Substitutions in a minibinder designed against a PPOX class F420-dependent enzyme

The starting design was a 71-residue minibinder that lay against its target, a PPOX class F420-dependent enzyme from Actinomycetes, mainly through its first two helices and the loop between them. All structures and binding outcomes described here came from computation, and none was measured.

Target sequence: MTERSAADATTPRRRSTHRLPLGDPEVQEFWAERHLATLTTLTSDGRPHTVPVAPVLDADNGALRILASRRSRKVRNVTEAGDEPWVSVCQVDGRRWCTANGTAEVLTDDESVQHAEKVYAERFRVPRPNPERVVLFVTIDHLIGSL

Starting binder sequence: DDIDVSEFGDDDEPVLIPLIFMQLALEDGDYEPVYALYEDLFDEVLKYLKKKGFKKAIALLNEFKEAVKKQ

The two are predicted to dock like this:
Amino acid sequence: MTERSAADATTPRRRSTHRLPLGDPEVQEFWAERHLATLTTLTSDGRPHTVPVAPVLDADNGALRILASRRSRKVRNVTEAGDEPWVSVCQVDGRRWCTANGTAEVLTDDESVQHAEKVYAERFRVPRPNPERVVLFVTIDHLIGSL
Amino acid sequence: DDIDVSEFGDDDEPVLIPLIFMQLALEDGDYEPVYALYEDLFDEVLKYLKKKGFKKAIALLNEFKEAVKKQ
């Protein structure tokens, strides 16, 4: 069934799996709620590595910021892939879910890390000091889900 | 270190989710998001696991706590 059929006109598109607009207030509110998400990165031989992360949406820049330790597997997967590899970030709360698919890069400069720590603390809590901290910056290509 | 999900019933789900996340964080080497969300519950979770006799899960929780201390 296409998204534009007569049946789709009586059923909100957000209740089936489809593309979600980043500018939708319901989408932005879901990512502002205090939930963990999963991040999937690929190892160098193409196998998935999926782990819990605490992303913070930057709607103005169309991005997710994820605090991470430089030596963690997820960071090394991105660094070793080069050229901003594709990643997936999925947040689930009961029947509501949203996946951000996009490309990741690692930001290591003090300003980027300090900014990410600040916005993380607003959504979650002040993070423990970590001299190995970096930022996984995910530029969102598209969102899918059901809210 | 790995927990056996088949040992957990429906009533155990509230402790199973944090334990799975702890196991995944140990595999990744980055503990902060899981620690930040669940640290306030560690004592309650441990008491529950001891009451139920979930020995592998107790070992996992202790391993996670030690990993956080070393980081």

Binder residues F21, L24, P33, V34 and L37 covered a nonpolar patch formed by the target's L36, P52 and V53. Binder D28 and D30 formed salt bridges with target K74, while binder E32 and E39 paired with target R128 and R125, respectively. Each mutant was made from, and compared with, the best design up to that point, called the parent.

The binder variant carrying E to Q at position 39 was predicted to keep its affinity. In the second helix, the glutamate's salt bridge with target R125 gave way to a hydrogen bond and side-chain contact. Binder A36 lost its packing against that arginine, but binder D40 formed a salt bridge with it, which may have compensated. The parent was retained.

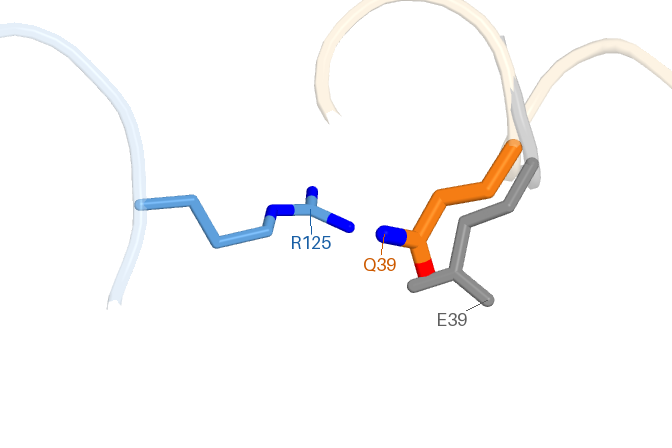
E to Q at position 39 beside target R125, with the old side chain in gray, the new one in orange and target residues in blue. Dashes in these pictures mark polar contacts in a single prediction; the description keeps to bonds found in a majority of the models.

When E to V at position 32 was introduced, the predicted complex was much weaker. The glutamate had lain against target P127 and R128, engaging the arginine through both a salt bridge and a hydrogen bond to its backbone. Valine's side chain can do neither, a likely cause, although the mutant could not be placed reliably on the target.

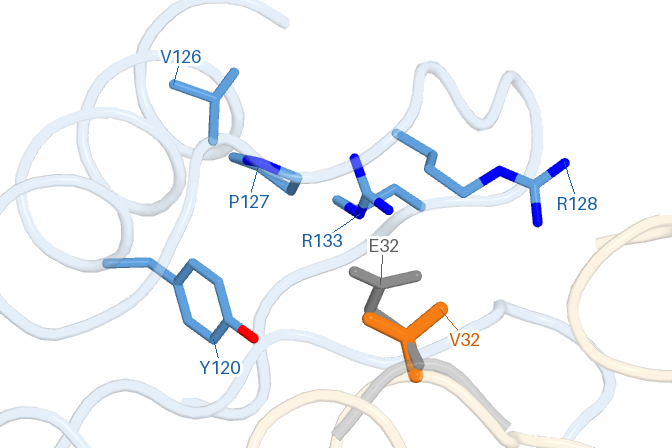
E to V at position 32, with target Y120, P127, R128 and R133.

For E to K at position 39, the computed verdict was that binding worsened. No dependable binding geometry emerged. Since neutral glutamine had been tolerated, the problem was probably a positive charge facing target R125, more than the loss of the salt bridge.

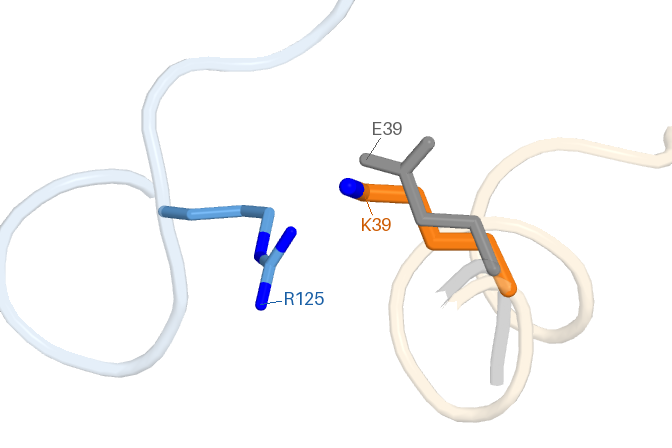
E to K at position 39, with target R125.

The next mutant combined L to Y at position 24 with V to E at position 68, and in the model it greatly impaired binding. Binder L24, in the first helix, had rested on target P52, and binder V68, in the third, had only grazed target R128. The bulkier tyrosine may have crowded the proline, but the mutant's position was uncertain and the two effects could not be separated.

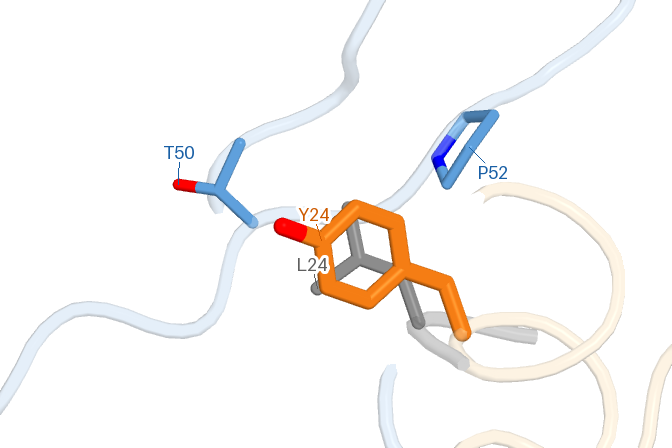
L to Y at position 24, with target T50 and P52.

The variant with E to Y at position 32 was predicted to lose affinity, though less than the valine mutant had. Its placement was also unresolved. Tyrosine offers length and a hydroxyl but no negative charge, so the two results together suggested that the pairing with target R128 mattered.

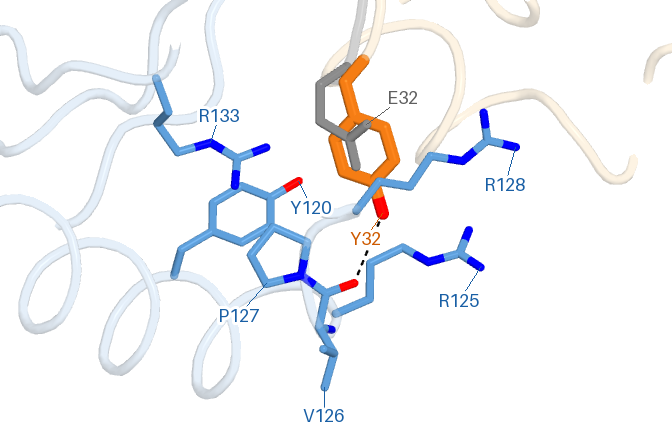
E to Y at position 32, with target Y120, R125, P127, R128 and R133.

When V to A at position 68 was introduced, the modeled complex was tighter. Where valine had made only marginal contact with target R128, the backbone of the alanine formed a hydrogen bond with it. The smaller side chain may have let the arginine approach the end of the third helix. This mutant became the parent.

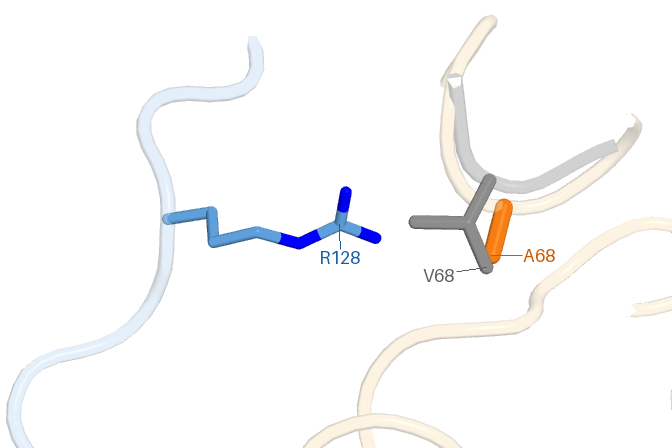
V to A at position 68, with target R128.

With D to S at position 28, predicted binding worsened sharply. At the end of the first helix, the aspartate had hydrogen-bonded to target H49 and the backbone of R73 and K74, lain against V51, and formed a salt bridge with K74. A short, neutral serine probably could not sustain this network, and the model found no trustworthy arrangement for the complex.

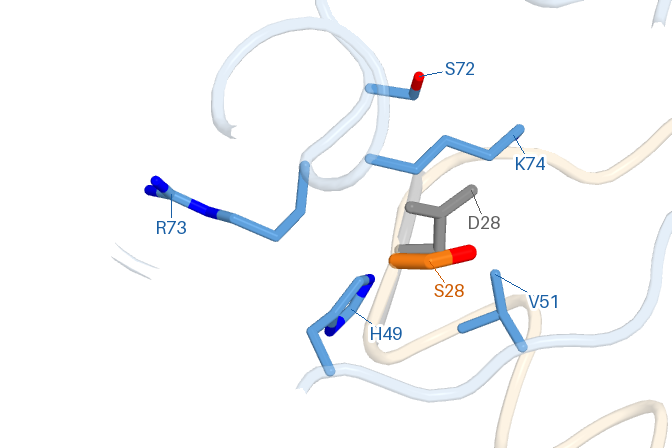
D to S at position 28, laid onto the parent's pose, with target H49, V51, S72, R73 and K74.

Modeled next were D to T at position 28 and E to L at position 39, which together appeared to impair binding severely. The mutant could not be docked with any certainty. It lacked the carboxylates that had paired with target K74 and R125. The serine result suggested that losing binder D28 could suffice, leaving the leucine's contribution unknown.

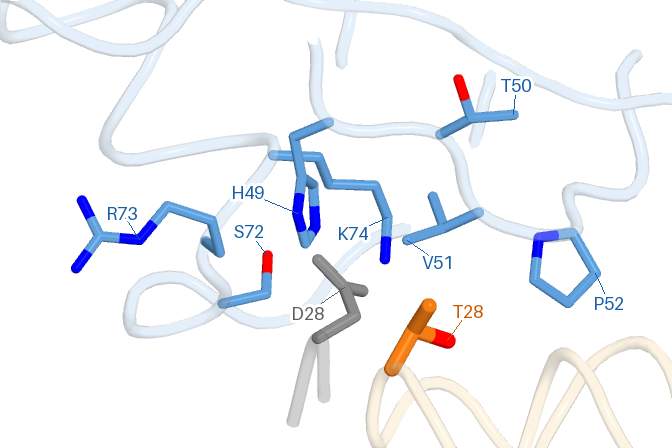
D to T at position 28, with target H49, V51, R73 and K74.

The variant with L to M at position 37 was predicted to gain affinity. From the second helix, leucine had reached only target L36, whereas methionine also reached R34, H35 and F124. The backbone of binder A36 gained a hydrogen bond to target R34, and binder Q71 switched its hydrogen bond from target S69 to R128. The longer, flexible side chain seemed to fill space that leucine left open, and it was carried forward.

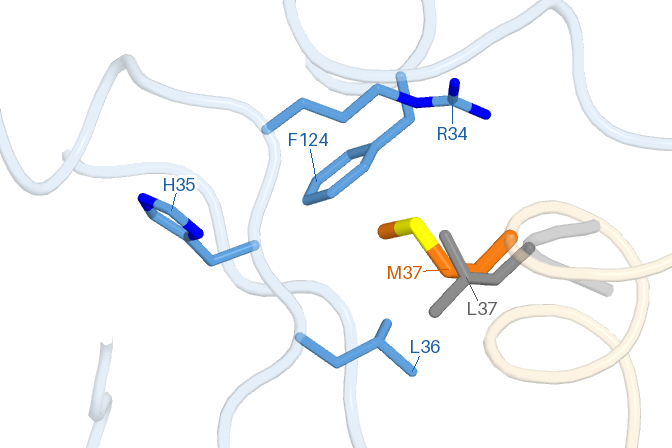
L to M at position 37, with target R34, H35, L36 and F124.

When Y to L at position 38 was introduced, the computed complex was weaker. The tyrosine, in the second helix, had leaned on target L36, but leucine made no lasting contact with the target, presumably for lack of reach. The hydrogen bond from binder Q71 to target R128 was also lost.

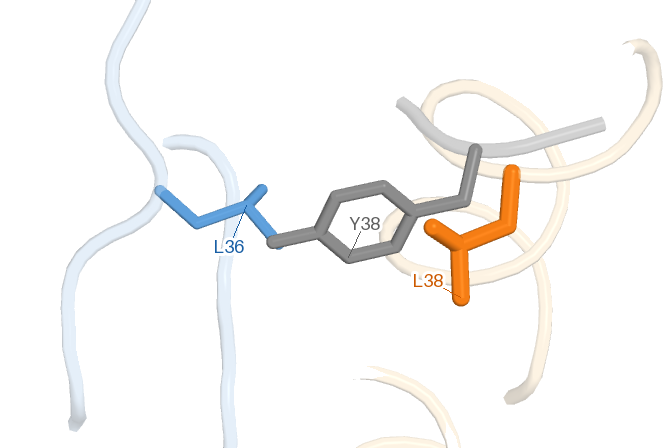
Y to L at position 38, with target L36.

The predicted verdict on V to T at position 34 was that binding worsened. Valine had sat against target P52, while threonine only brushed P52 and L36. Binder E39 also lost packing with target R125, and binder Q71 swung back from target R128 to S69. Since threonine resembles valine in shape, its hydroxyl was probably a poor match for this nonpolar patch.

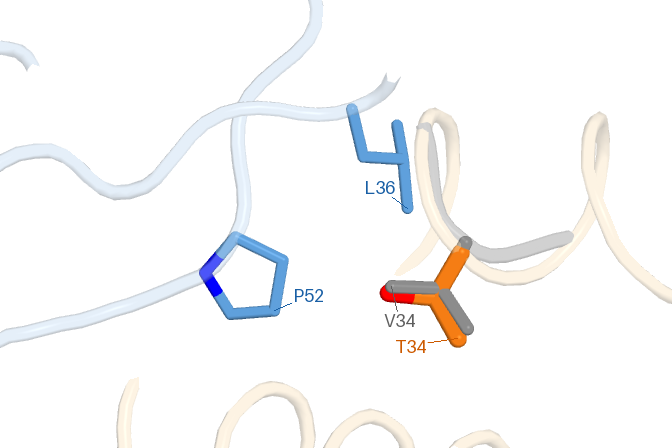
V to T at position 34, with target L36 and P52.

Modeling M to W at position 37 appeared to leave binding essentially unaffected. Tryptophan covered target R34, H35, L36 and F124 as methionine had, although the hydrogen bond from binder A36 to target R34 and the packing of binder E39 against target R125 were lost. The site evidently had room for a large ring but gained nothing from it, so methionine stayed.

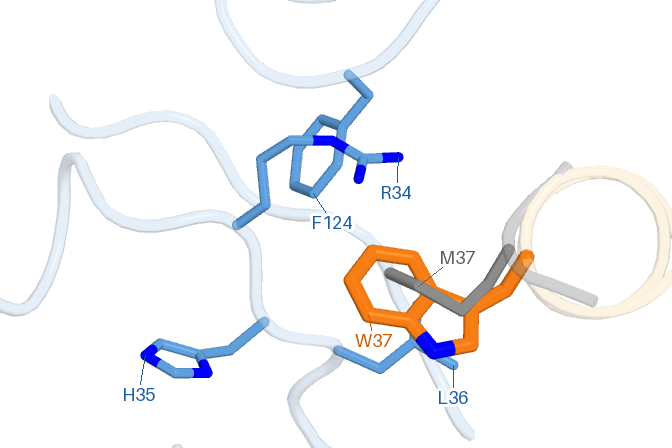
M to W at position 37, with target R34, H35, L36 and F124.

The variant with P to I at position 18 and A to S at position 25 was predicted to gain affinity. Both positions lay in the first helix. Neither residue at 18 engaged the target, and serine at 25 skimmed target P52 just as alanine had. Elsewhere, binder Q71 gained a hydrogen bond to target S69 and binder D30 lost contact with target A68. These contacts did not explain the gain. Replacing proline may have steadied the helix, but neither substitution was tested alone. Both entered the parent.

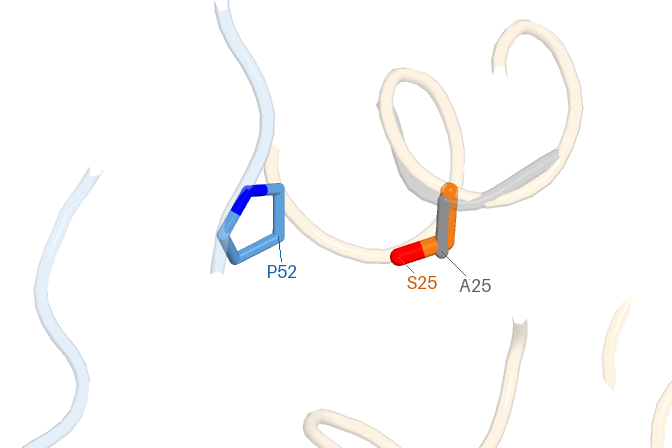
A to S at position 25, with target P52.

When K to R at position 51 was introduced, the predicted complex was about as tight as before. This second-helix position stood clear of the target with either side chain, and the charge was conserved. The substitution was not kept.

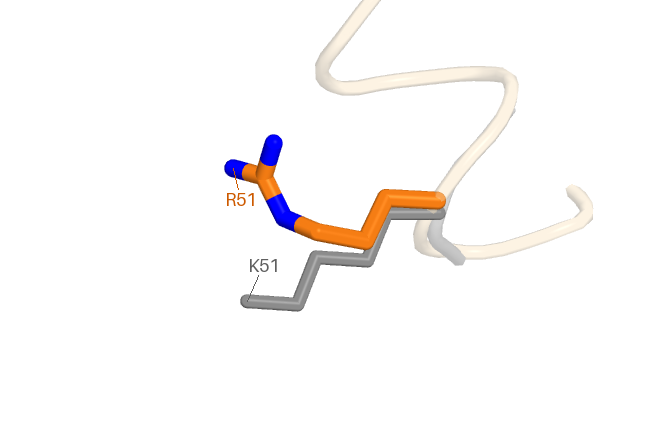
K to R at position 51, with no target residue near enough to draw.

For D to N at position 4, computed binding held steady. Neither residue engaged the target from this loop near the binder's N terminus, so the charge there seemed to matter little. The parent was unchanged.

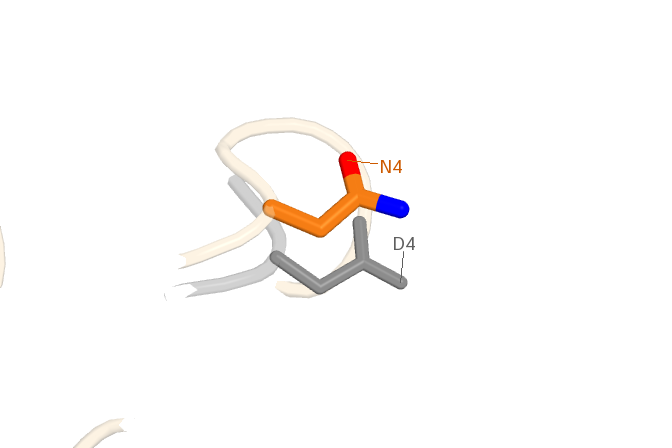
D to N at position 4, with no target residue close enough to show.

The model then received M to L at position 37, which appeared to impair binding. The restored leucine kept contact with target L36 but gave up R34, H35 and F124, and binder Y38 lost its contact with target L36. This reversal supported the inference that position 37 needed reach.

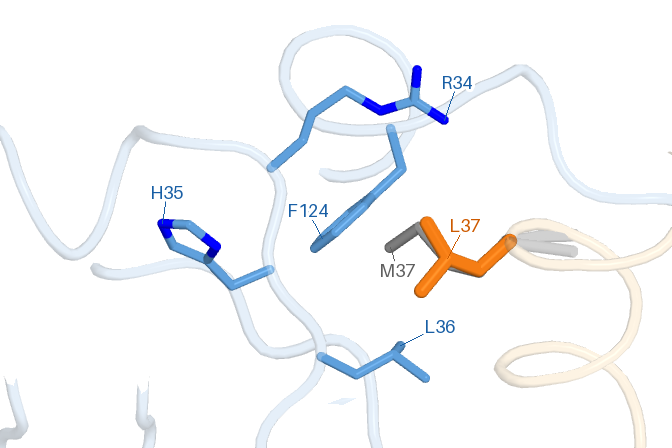
M to L at position 37, with target R34, H35, L36 and F124.

The variant with P to S at position 33 and M to L at position 37 was predicted to lose affinity. Serine kept the proline's contact with target V53 and added a hydrogen bond to the backbone of target A54. Leucine touched target R34 and L36 but missed H35 and F124, and binder Y38 again left target L36. Because leucine alone had been unfavorable, the serine could only be said not to have rescued it.

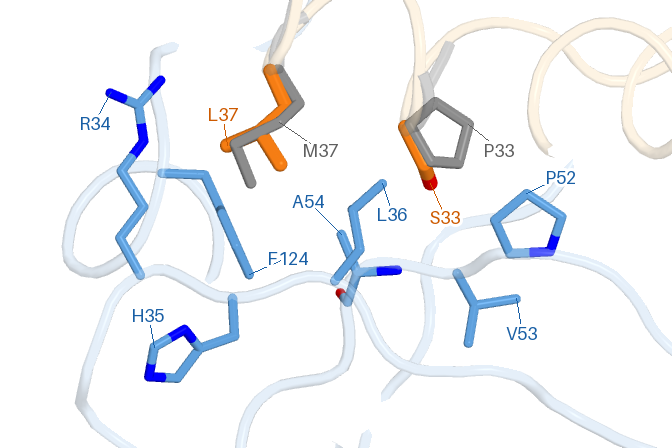
P to S at position 33 and M to L at position 37, with target R34, H35, L36, V53, A54 and F124.

When P to L at position 33 was introduced, the modeled complex was far weaker. Near the start of the second helix, leucine extended the proline's contact with target V53 to L36 and A54. However, binder E32 exchanged its salt bridge with target R128 for one with R133, and binder V34 came away from target P52. The larger side chain probably displaced its neighbors, costing more than its new contacts supplied.

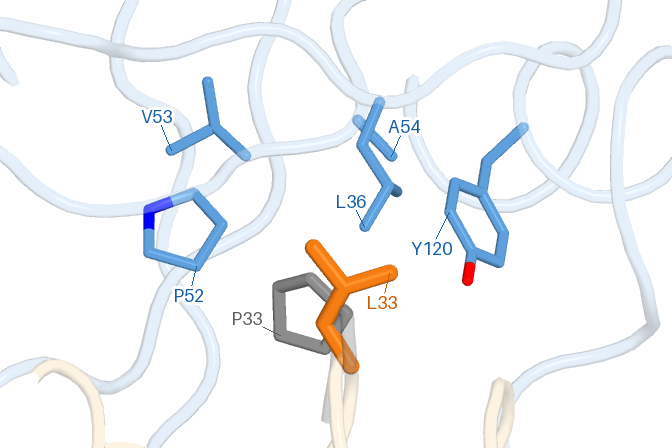
P to L at position 33, with target L36, P52, V53, A54 and Y120.

For A to N at position 36 together with K to A at position 47, the predicted verdict was that binding improved. In the second helix, alanine had touched target R125 and hydrogen-bonded through its own backbone to target R34 and R125. Asparagine instead lay against target Y120 and R125 and hydrogen-bonded to the backbone of R125. Binder D30 and E32 also regained contact with target A68 and P127, respectively. Position 47 was out of contact before and after, making asparagine the likelier contributor, though this was not isolated. Both substitutions were kept.

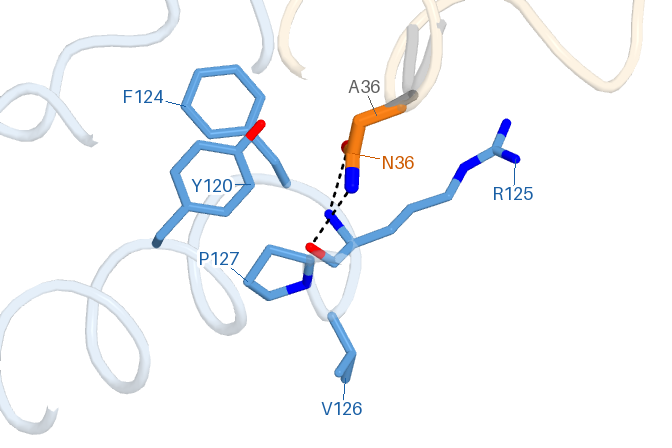
A to N at position 36, with target Y120, F124, R125, V126 and P127.

That mutant was the best design overall, with a confidently modeled interface and far better predicted binding than the start. It carried P to I at position 18, A to S at 25, A to N at 36, L to M at 37, K to A at 47 and V to A at 68.

Final binder sequence: DDIDVSEFGDDDEPVLIILIFMQLSLEDGDYEPVYNMYEDLFDEVLAYLKKKGFKKAIALLNEFKEAAKKQ

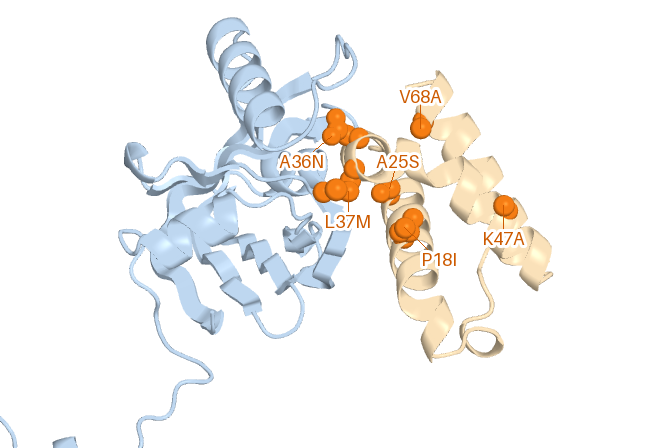
The whole final complex, with the target in pale blue, the binder in pale orange and side chains that differ from the start as orange spheres.

Overall, the predictions favored a binder that met the target's basic residues with carboxylates: D28 for target K74 and the nearby backbone, supported by D30, and E32 for target R128. Binder position 39, facing target R125, accepted glutamate or glutamine. Over target L36, P52 and V53, the favored design kept F21, L24, a compact P33, a nonpolar V34 and an aromatic Y38. Position 37 needed a long or large side chain, methionine or tryptophan, to reach target R34, H35 and F124. A small alanine suited position 68, and asparagine at 36 probably helped by engaging target Y120 and R125. The predictions argued against removing the charge at 28 or 32, and against lysine at 39, threonine at 34, leucine at 33, 37 or 38, and tyrosine at 24 combined with glutamate at 68.